Editing an antibody against a DUF4313 protein

The binder covers a surface made of beta strands, their neighbouring loops and a little helix, where hydrophobic side chains lie among acidic ones. This surface belongs to a DUF4313 domain-containing protein from the Terrabacteria group, and the sequence shown may be just one domain of it. The binder is an antibody Fv. All structures and edit effects here are inferred by computation, not measured.

Target: MKESIGNFKGDNLYLTVASYQNNKRIYVGVDTEEESYADLTINLTDLMIPDEDYIFVNGDMTRDLRNFLEEKGIISESIETYQYNMGKYDMVQVDFDLLKQYDPDGFKDFKETKSKDMEI

Starting design: VH: EVQLVQSGAEVKKPGESLKISCKGSGYNITFLPVGWVRQMPGKGLEWMGFINPFSSKINYAPSFQGQVTISADKSISTAYLQWSSLKASDTAMYYCARELFKKFTPTSDSWGQGTLVTVSS VL: DIQMTQSPSSLSASVGDRVTITCRASQSIDNKLAWYQQKPGKAPKLLIYAASYLYSGVPSRFSGSGSGTDFTLTISSLQPEDFATYYCQQSYDEPWTFGQGTKVEIK

Here is the predicted structure of the unmutated complex.
């Protein structure tokens, strides 16, 4: 059973950590106990990232949920903003220690996928 | 591993122009945020500003705004520092450094070898 | 601008000594502080980021502590290769500023 990241507007929220299949970048989702609430990440494959713990914030992420995640220390403030296609996307850093805390199995699978990709 | 390779030492006279370079290598043809740092002879380190080569955003420290030009050519993973008219007070060592976040903190984790610029009449 | 003041400006110590260098910010910078080592004729090297995190490949004799305005770099057992100048740098607010440096000399 995963640890909740806290209560947001009456819902206990949880993190899901996984990998995007095409480039093995980290996926992070936000869920309630019952269903998916939002995707934190978006996989903008044409844009480079400086390191594996940088992500692009999904354009559908609301300001109040984003503020909540920042207050919890899960994501940084905006590092840079990119215009891509018809959208505007912030790049932020995620705290891998907190991802491991809130979804240890998902984070372990992400790191194992990275290790296998590097070895092959 | 990331390596930043800077152009060679320069000896110039006041009033001359100069453009020095910092080329990134050792990882995929990636654009890196590059900061520039000045070290005057016998003095400490001074952050001058940075460029994100992908977005072409440039931030200058106030004392360097209008004094130098920071630019990049992302097609060759190279950042530049440029003077239109050198002064003797520009005599210094100039470092480039890769700037990225670690624990949500901007950090210079890889540095070029430095470019010595000497400006004398 | 945020002023970073290092102490001492220089020191002499023997191999095996515990060395402590301090850095004070003119305002709170949370944990947005890095420590760099610079040897003569060489570029700086990152030692510590976010006040207390050891950069990959840096010997464990280096440690950092502090938050807010007062920060410390400690070398638990000084080695001959630790002769260098050490700089703190804040990255809380632009322009990012360095301390004036601390020169460590081996007796």
């Amino acid at each position: 059973m995963k640890e909740s990241i806290g209560n947001f507007k009456g819902d206990n929220l949880y993190l899901t950590v996984a990998s995007y299949q095409n480039n093995k970048r980290i996926y992070v989702g936000v869920d309630t106990e019952e269903e998916s609430y939002a995707d934190l990440t978006i996989n903008l494959t044409d844009l480079m990232i400086p390191d594996e713990d940088y992500i692009f914030v999904n354009g559908d992420m609301t300001r109040d949920l984003r503020n909540f995640l920042e207050e919890k220390g899960i994501i940084s403030e905006s590092i840079e903003t990119y215009q891509y296609n018809m959208g505007k996307y912030d790049m932020v850093q995620v705290d891998f220690d907190l991802l491991k805390q809130y979804d240890p199995d998902g984070f372990k699978d992400f790191k194992e996928t990275k290790s296998k990709d590097m070895e092959i | 591993e990331v390596q930043l390779v800077q152009s060679g030492a320069e000896v110039k006279k006041p009033g001359e122009s100069l453009k020095i370079s910092c080329k990134g290598s050792g990882y995929n043809i990636t654009f890196l945020p590059v900061g520039w740092v000045r070290q005057m002879p016998g003095k400490g380190l001074e952050w001058m500003g940075f460029i994100n080569p992908f977005s072409s955003k440039i931030n200058y420290a106030p004392s360097f705004q209008g004094q130098v030009t920071i630019s990049a050519d992302k097609s060759i993973s190279t950042a530049y520092l440029q003077w239109s008219s050198l002064k003797a007070s520009d005599t210094a060592m100039y470092y480039c450094a890769r700037e990225l976040f670690k624990k949500f903190t901007p950090t210079s984790d890889s540095w070029g070898q430095g470019t010595l610029v000497t400006v004398s009449s | 601008d945020i002023q970073m003041t290092q102490s001492p400006s220089s020191l002499s110590a023997s191999v095996g000594d515990r060395v402590t260098i301090t850095c004070r910010a003119s305002q709170s910078i949370d944990n947005k502080l890095a420590w760099y080592q610079q040897k003569p004729g060489k570029a700086p090297k990152l030692l510590i980021y976010a006040a207390s995190y050891l950069y990959s490949g840096v010997p464990s004799r280096f440690s950092g502590s502090g938050s807010g305005t007062d920060f410390t770099l400690t070398i638990s057992s000084l080695q001959p290769e630790d002769f260098a100048t050490y700089y703190c740098q804040q990255s809380y607010d632009e322009p990012w500023t360095f301390g004036q440096g601390t020169k460590v000399e081996i007796k």

Numbering runs sequentially along each chain rather than following an antibody scheme. H: and L: mark the binder's heavy and light chains, and residues without a prefix are the target's. Each step edits the incumbent, the best design so far, and is compared with it.

1. Q: Would H:K103I, in CDR-H3, likely compromise the binder's hold on the target? A: Yes, the predicted hold is far weaker, and the starting design stays. H:Lys103 forms salt bridges with Asp95 and Asp97. Isoleucine has no charge to offer these carboxylates, which probably explains the loss. The variant cannot be placed on the target with confidence, so its own contacts are unknown.

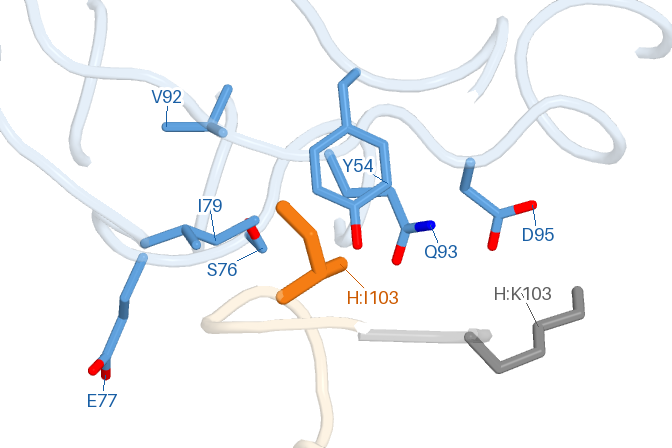
H:K103I is laid onto the earlier design's pose near Gln93 and Asp95, with the old side chain gray, the new one orange and target residues blue. Here and below, any dashes link polar atoms that lie close in one sampled model; the discussion ignores those that don't recur across predictions.

2. Q: Would H:F31P+H:N52W+H:F54Q, spanning CDR-H1 and CDR-H2, bind better or worse than the incumbent? A: Better, by prediction, and all three edits carry forward. H:Phe31 rests on Met48, while the compact proline also meets Ile49 and Pro50. H:Asn52 only grazes Glu80 and Tyr82, whereas tryptophan lays its broad ring against Ile79, Glu80 and Met91. H:Gln54 keeps the phenylalanine's contact with Tyr82, reaches Leu47 and Met48, and hydrogen-bonds to the Met48 backbone. Each change looks useful, but they arrive together, so none can claim the credit.

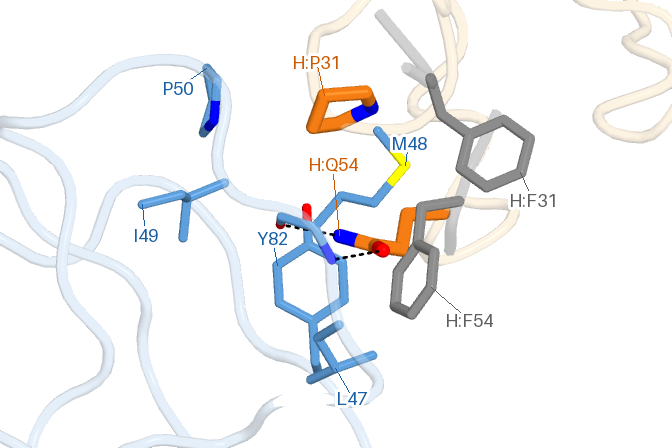
H:F31P and H:F54Q appear beside Leu47, Met48, Ile49, Pro50 and Tyr82, with the old binder laid onto the new pose.

3. Q: Would you keep or drop H:Q54I, in CDR-H2? A: Drop it; predicted binding suffers. Isoleucine still touches Tyr82 but gives up Leu47, Met48 and the backbone hydrogen bond. Nearby, H:Pro31 loses Ile49, and H:Ser55 no longer nestles against Glu80. The target's loop seems to suit glutamine's reach and polar tip, both of which isoleucine lacks.

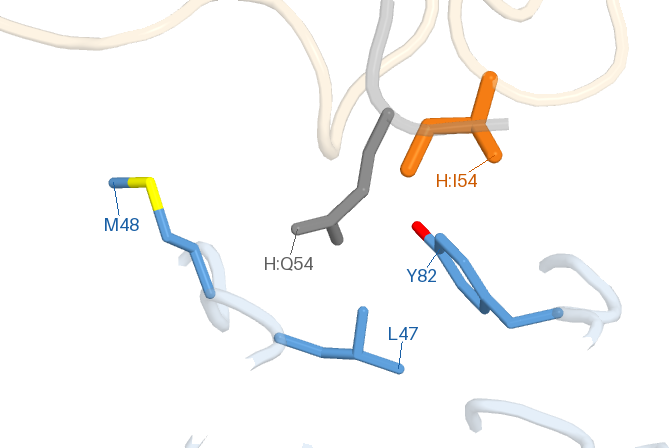
H:Q54I is shown with Leu47, Met48 and Tyr82.

4. Q: Would H:K57R, in CDR-H2, bind less well than the incumbent? A: No, it is predicted to bind better and becomes the incumbent. Lysine and arginine both lie against Glu80 and form a salt bridge with it, so the contacts alone do not explain the gain. Arginine's flat guanidinium group may simply pair with the carboxylate in a better geometry.

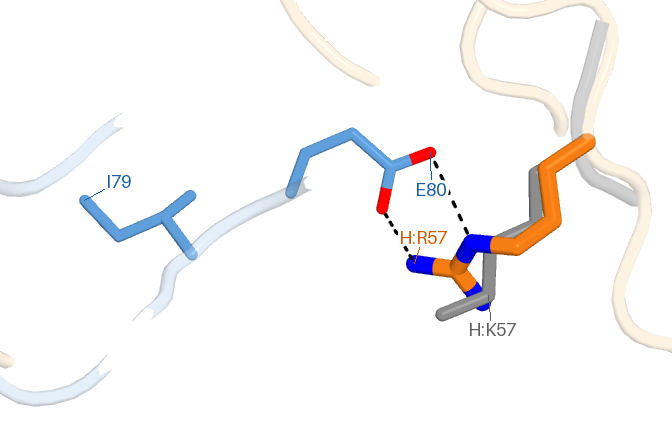
H:K57R is shown with Ile79 and Glu80.

5. Q: Would H:N28G, in CDR-H1, likely loosen the binder's grip? A: Unlikely; the predicted grip stays about the same, and the incumbent stands. H:Asn28 leans on Met48, and glycine makes no lasting contact with the target. That touch appears dispensable, perhaps because H:Pro31 and H:Gln54 also cover Met48.

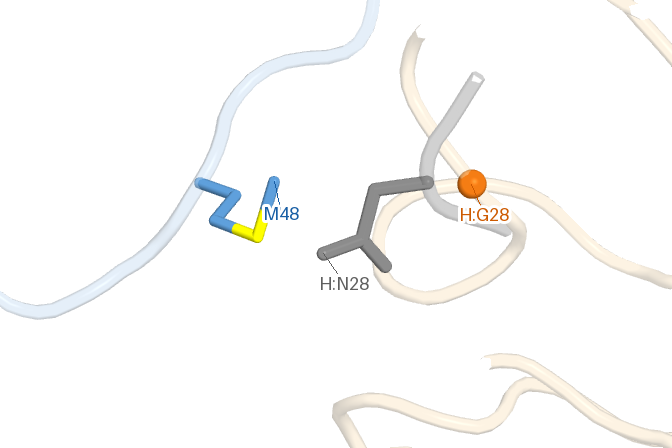
H:N28G is shown with Met48.

6. Q: Would H:L32G+H:S55T+H:F104Y, an edit in each heavy-chain CDR, bind better or worse? A: Neither; the prediction is about the same, so none carries forward. Glycine gives up most of H:Leu32's contact with Pro50, although H:Leu100 now reaches that residue. Threonine keeps serine's hydrogen bond to Glu80 and its fit against Glu80 and Tyr82. H:Tyr104 retains the phenylalanine's contacts and adds hydrogen bonds to the backbone of Gly73, Ile74, Ile75 and Asp95. Gains and losses may cancel, but this step cannot separate them.

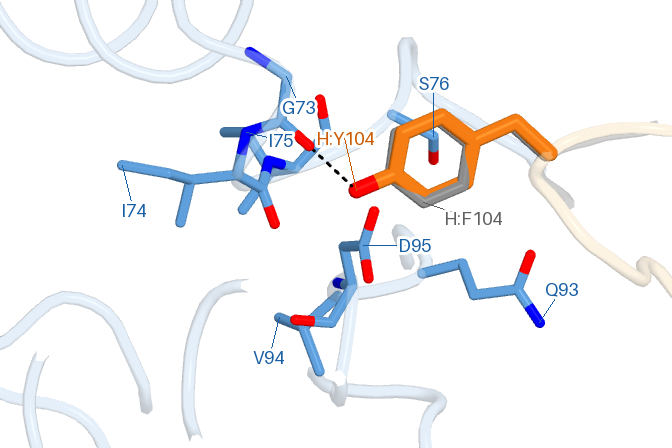
H:F104Y is shown among Gly73, Ile74, Ile75, Ser76, Gln93, Val94 and Asp95.

7. Q: Would you keep or drop H:V34I, in CDR-H1? A: Keep it; predicted binding improves, making this the new incumbent. Neither valine nor isoleucine stays in touch with the target, so contacts offer no explanation. The extra carbon might fill space within the antibody and steady the binding loops.

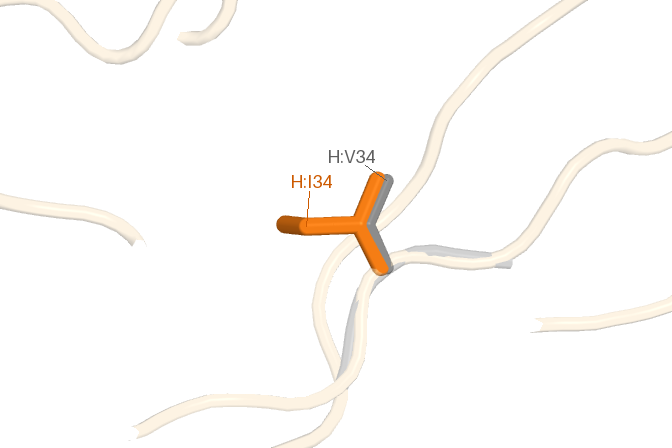
H:V34I is shown with no target residue close enough to draw.

8. Q: Would H:P53A+H:S55T+H:L100V, in CDR-H2 and CDR-H3, bind less well than the incumbent? A: Yes, less well in the prediction, so the set is discarded. H:53 has no stable target contact as proline or alanine, and H:Thr55 repeats serine's contacts. The clearest change is at Tyr54 on the target: H:Leu100 presses against it, but the shorter valine only brushes it, while H:Leu32 gains a contact there. That makes valine a suspect, though this step alone cannot assign blame.

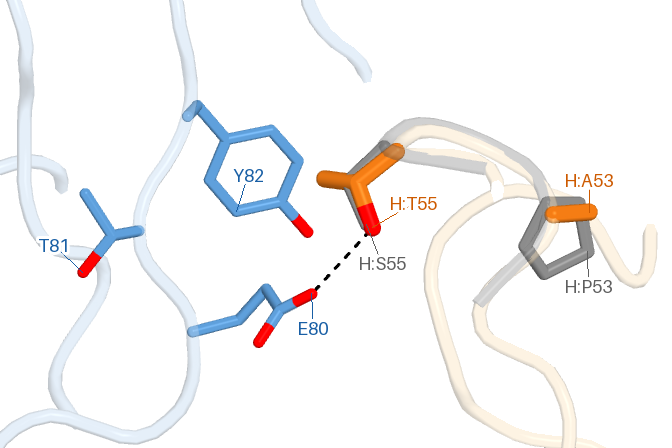
H:S55T and H:P53A are shown with Glu80, Thr81 and Tyr82.

9. Q: Would H:S55T alone likely compromise the hold on the target? A: Yes, the computed hold weakens, and serine stays. Both residues hydrogen-bond to Glu80 and sit against Glu80 and Tyr82, so the contacts do not reveal why. Threonine's added methyl group may crowd this part of CDR-H2. The even result in step 6 evidently does not make each of its edits harmless.

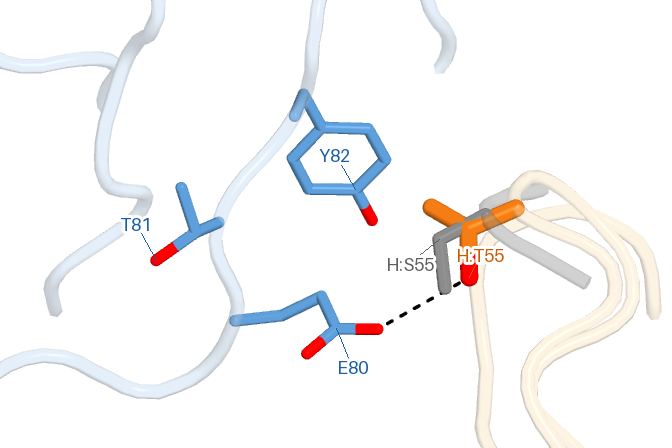
H:S55T is shown beside Glu80, Thr81 and Tyr82.

10. Q: Would H:L100V alone bind better or worse than the incumbent? A: Worse, as modelled, and leucine stays. Valine again scarcely reaches Tyr54, and H:Leu32's new contact with that ring is apparently no substitute. Further along CDR-H3, H:Lys103 loses its salt bridge to Asp97 and H:Phe104 loses Gly73. Leucine's length may both cover the tyrosine and help seat the loop.

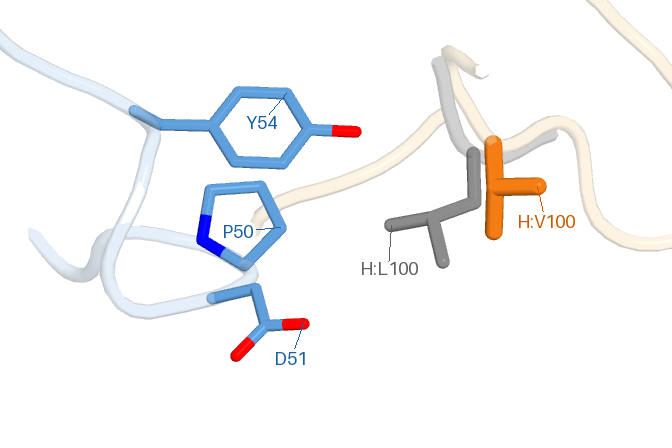
H:L100V is shown with Pro50, Asp51 and Tyr54.

11. Q: Would you keep or drop H:Q54W, in CDR-H2? A: Drop it; predicted binding suffers badly. Tryptophan touches Leu47 and Tyr82 but loses Met48 and the hydrogen bond to its backbone. Its neighbour H:Ser55 also stops fitting against Glu80 and Tyr82. As with isoleucine, the missing bond probably matters, and the bulky ring may disturb the loop as well.

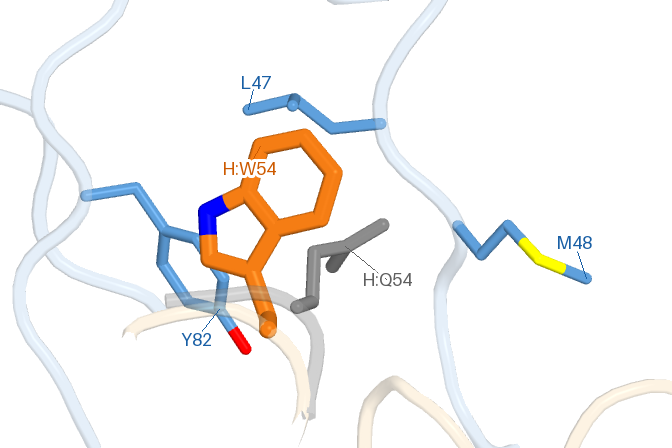
H:Q54W is shown with Leu47, Met48 and Tyr82.

12. Q: Would H:S55T+H:L100V+H:T105V, in CDR-H2 and CDR-H3, bind less well than the incumbent? A: Yes, it is expected to bind less well and is set aside. H:Thr55 keeps serine's contacts, H:Val100 largely withdraws from Tyr54, and H:Leu32 again meets that ring. H:105 makes no lasting target contact with either side chain. The first two edits are each unfavorable alone; H:T105V does not rescue them, and its own effect is unknown.

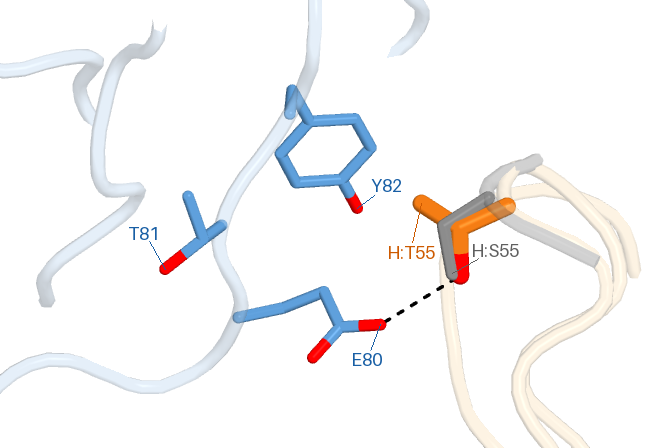
H:S55T is shown next to Glu80, Thr81 and Tyr82.

13. Q: Would H:P53A alone, in CDR-H2, likely weaken the hold? A: Unlikely; the predicted hold is about the same, and the incumbent remains. Neither residue engages the target steadily, and the loop seems to manage without proline's rigidity. The loss in step 8 therefore probably comes from the other two edits.

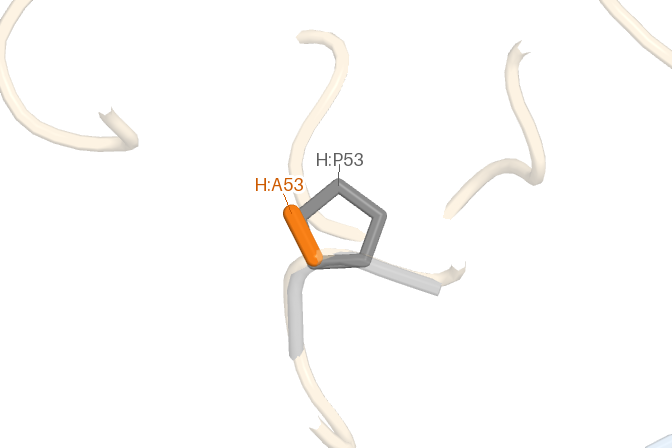
H:P53A is shown with no target residue near enough to draw.

14. Q: Would H:S55L, in CDR-H2, bind better or worse than the incumbent? A: Worse, by prediction, so it is dropped. Leucine still lies against Glu80 and Tyr82 but has no hydroxyl to bond with Glu80. A new hydrogen bond from H:Trp52 to Tyr82 does not make up the difference. Since threonine keeps the Glu80 bond and also fares worse, small size probably matters here too.

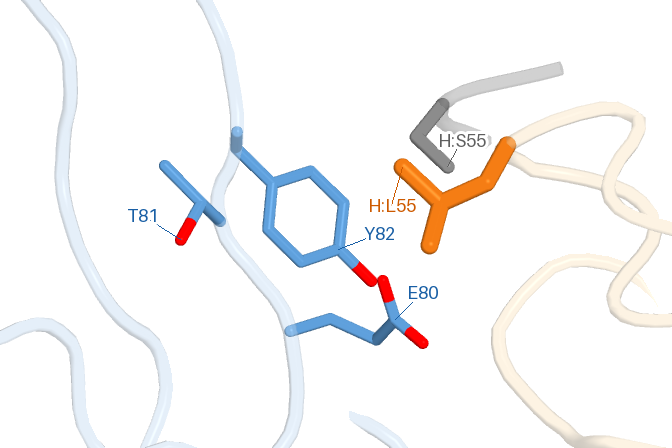
H:S55L is shown with Glu80, Thr81 and Tyr82.

The best design overall is the incumbent from step 7, carrying H:F31P+H:V34I+H:N52W+H:F54Q+H:K57R. It is predicted to bind far better than the starting design, and its interface is modelled with confidence.

Final design: VH: EVQLVQSGAEVKKPGESLKISCKGSGYNITPLPIGWVRQMPGKGLEWMGFIWPQSSRINYAPSFQGQVTISADKSISTAYLQWSSLKASDTAMYYCARELFKKFTPTSDSWGQGTLVTVSS VL: DIQMTQSPSSLSASVGDRVTITCRASQSIDNKLAWYQQKPGKAPKLLIYAASYLYSGVPSRFSGSGSGTDFTLTISSLQPEDFATYYCQQSYDEPWTFGQGTKVEIK

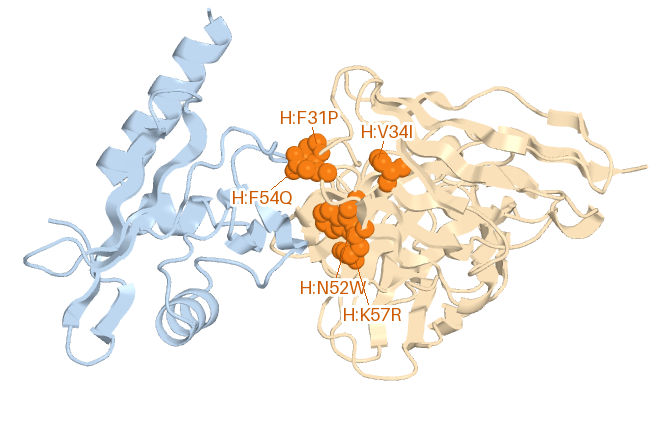
The whole final complex is shown with the target pale blue, the binder pale orange and side chains that differ from the start as orange spheres.

What does this target want from a binder? The predictions favor an interface carried by the heavy-chain loops, with positive charges facing the acidic residues: arginine at H:57 for Glu80, and lysine at H:103, which pairs with Asp97 in the final model. They favor glutamine at H:54 for the Met48 backbone, a small serine at H:55 for Glu80, and leucine at H:100 to reach Tyr54. Isoleucine at H:34 appears to help indirectly.

H:Pro31 along Met48 to Pro50 and H:Trp52 over Ile79 and Glu80 belong to the favored design, though neither is tested alone. The same holds for H:Phe101 and H:Phe104, which combine aromatic packing with backbone hydrogen bonds to Gln93.

The predictions argue against trading the charge at H:103 for a hydrophobic side chain, putting a branched or bulky hydrophobe at H:54, enlarging H:55 or shortening H:100. More contacts do not guarantee a better predicted design, and even a conservative swap can shift the result either way.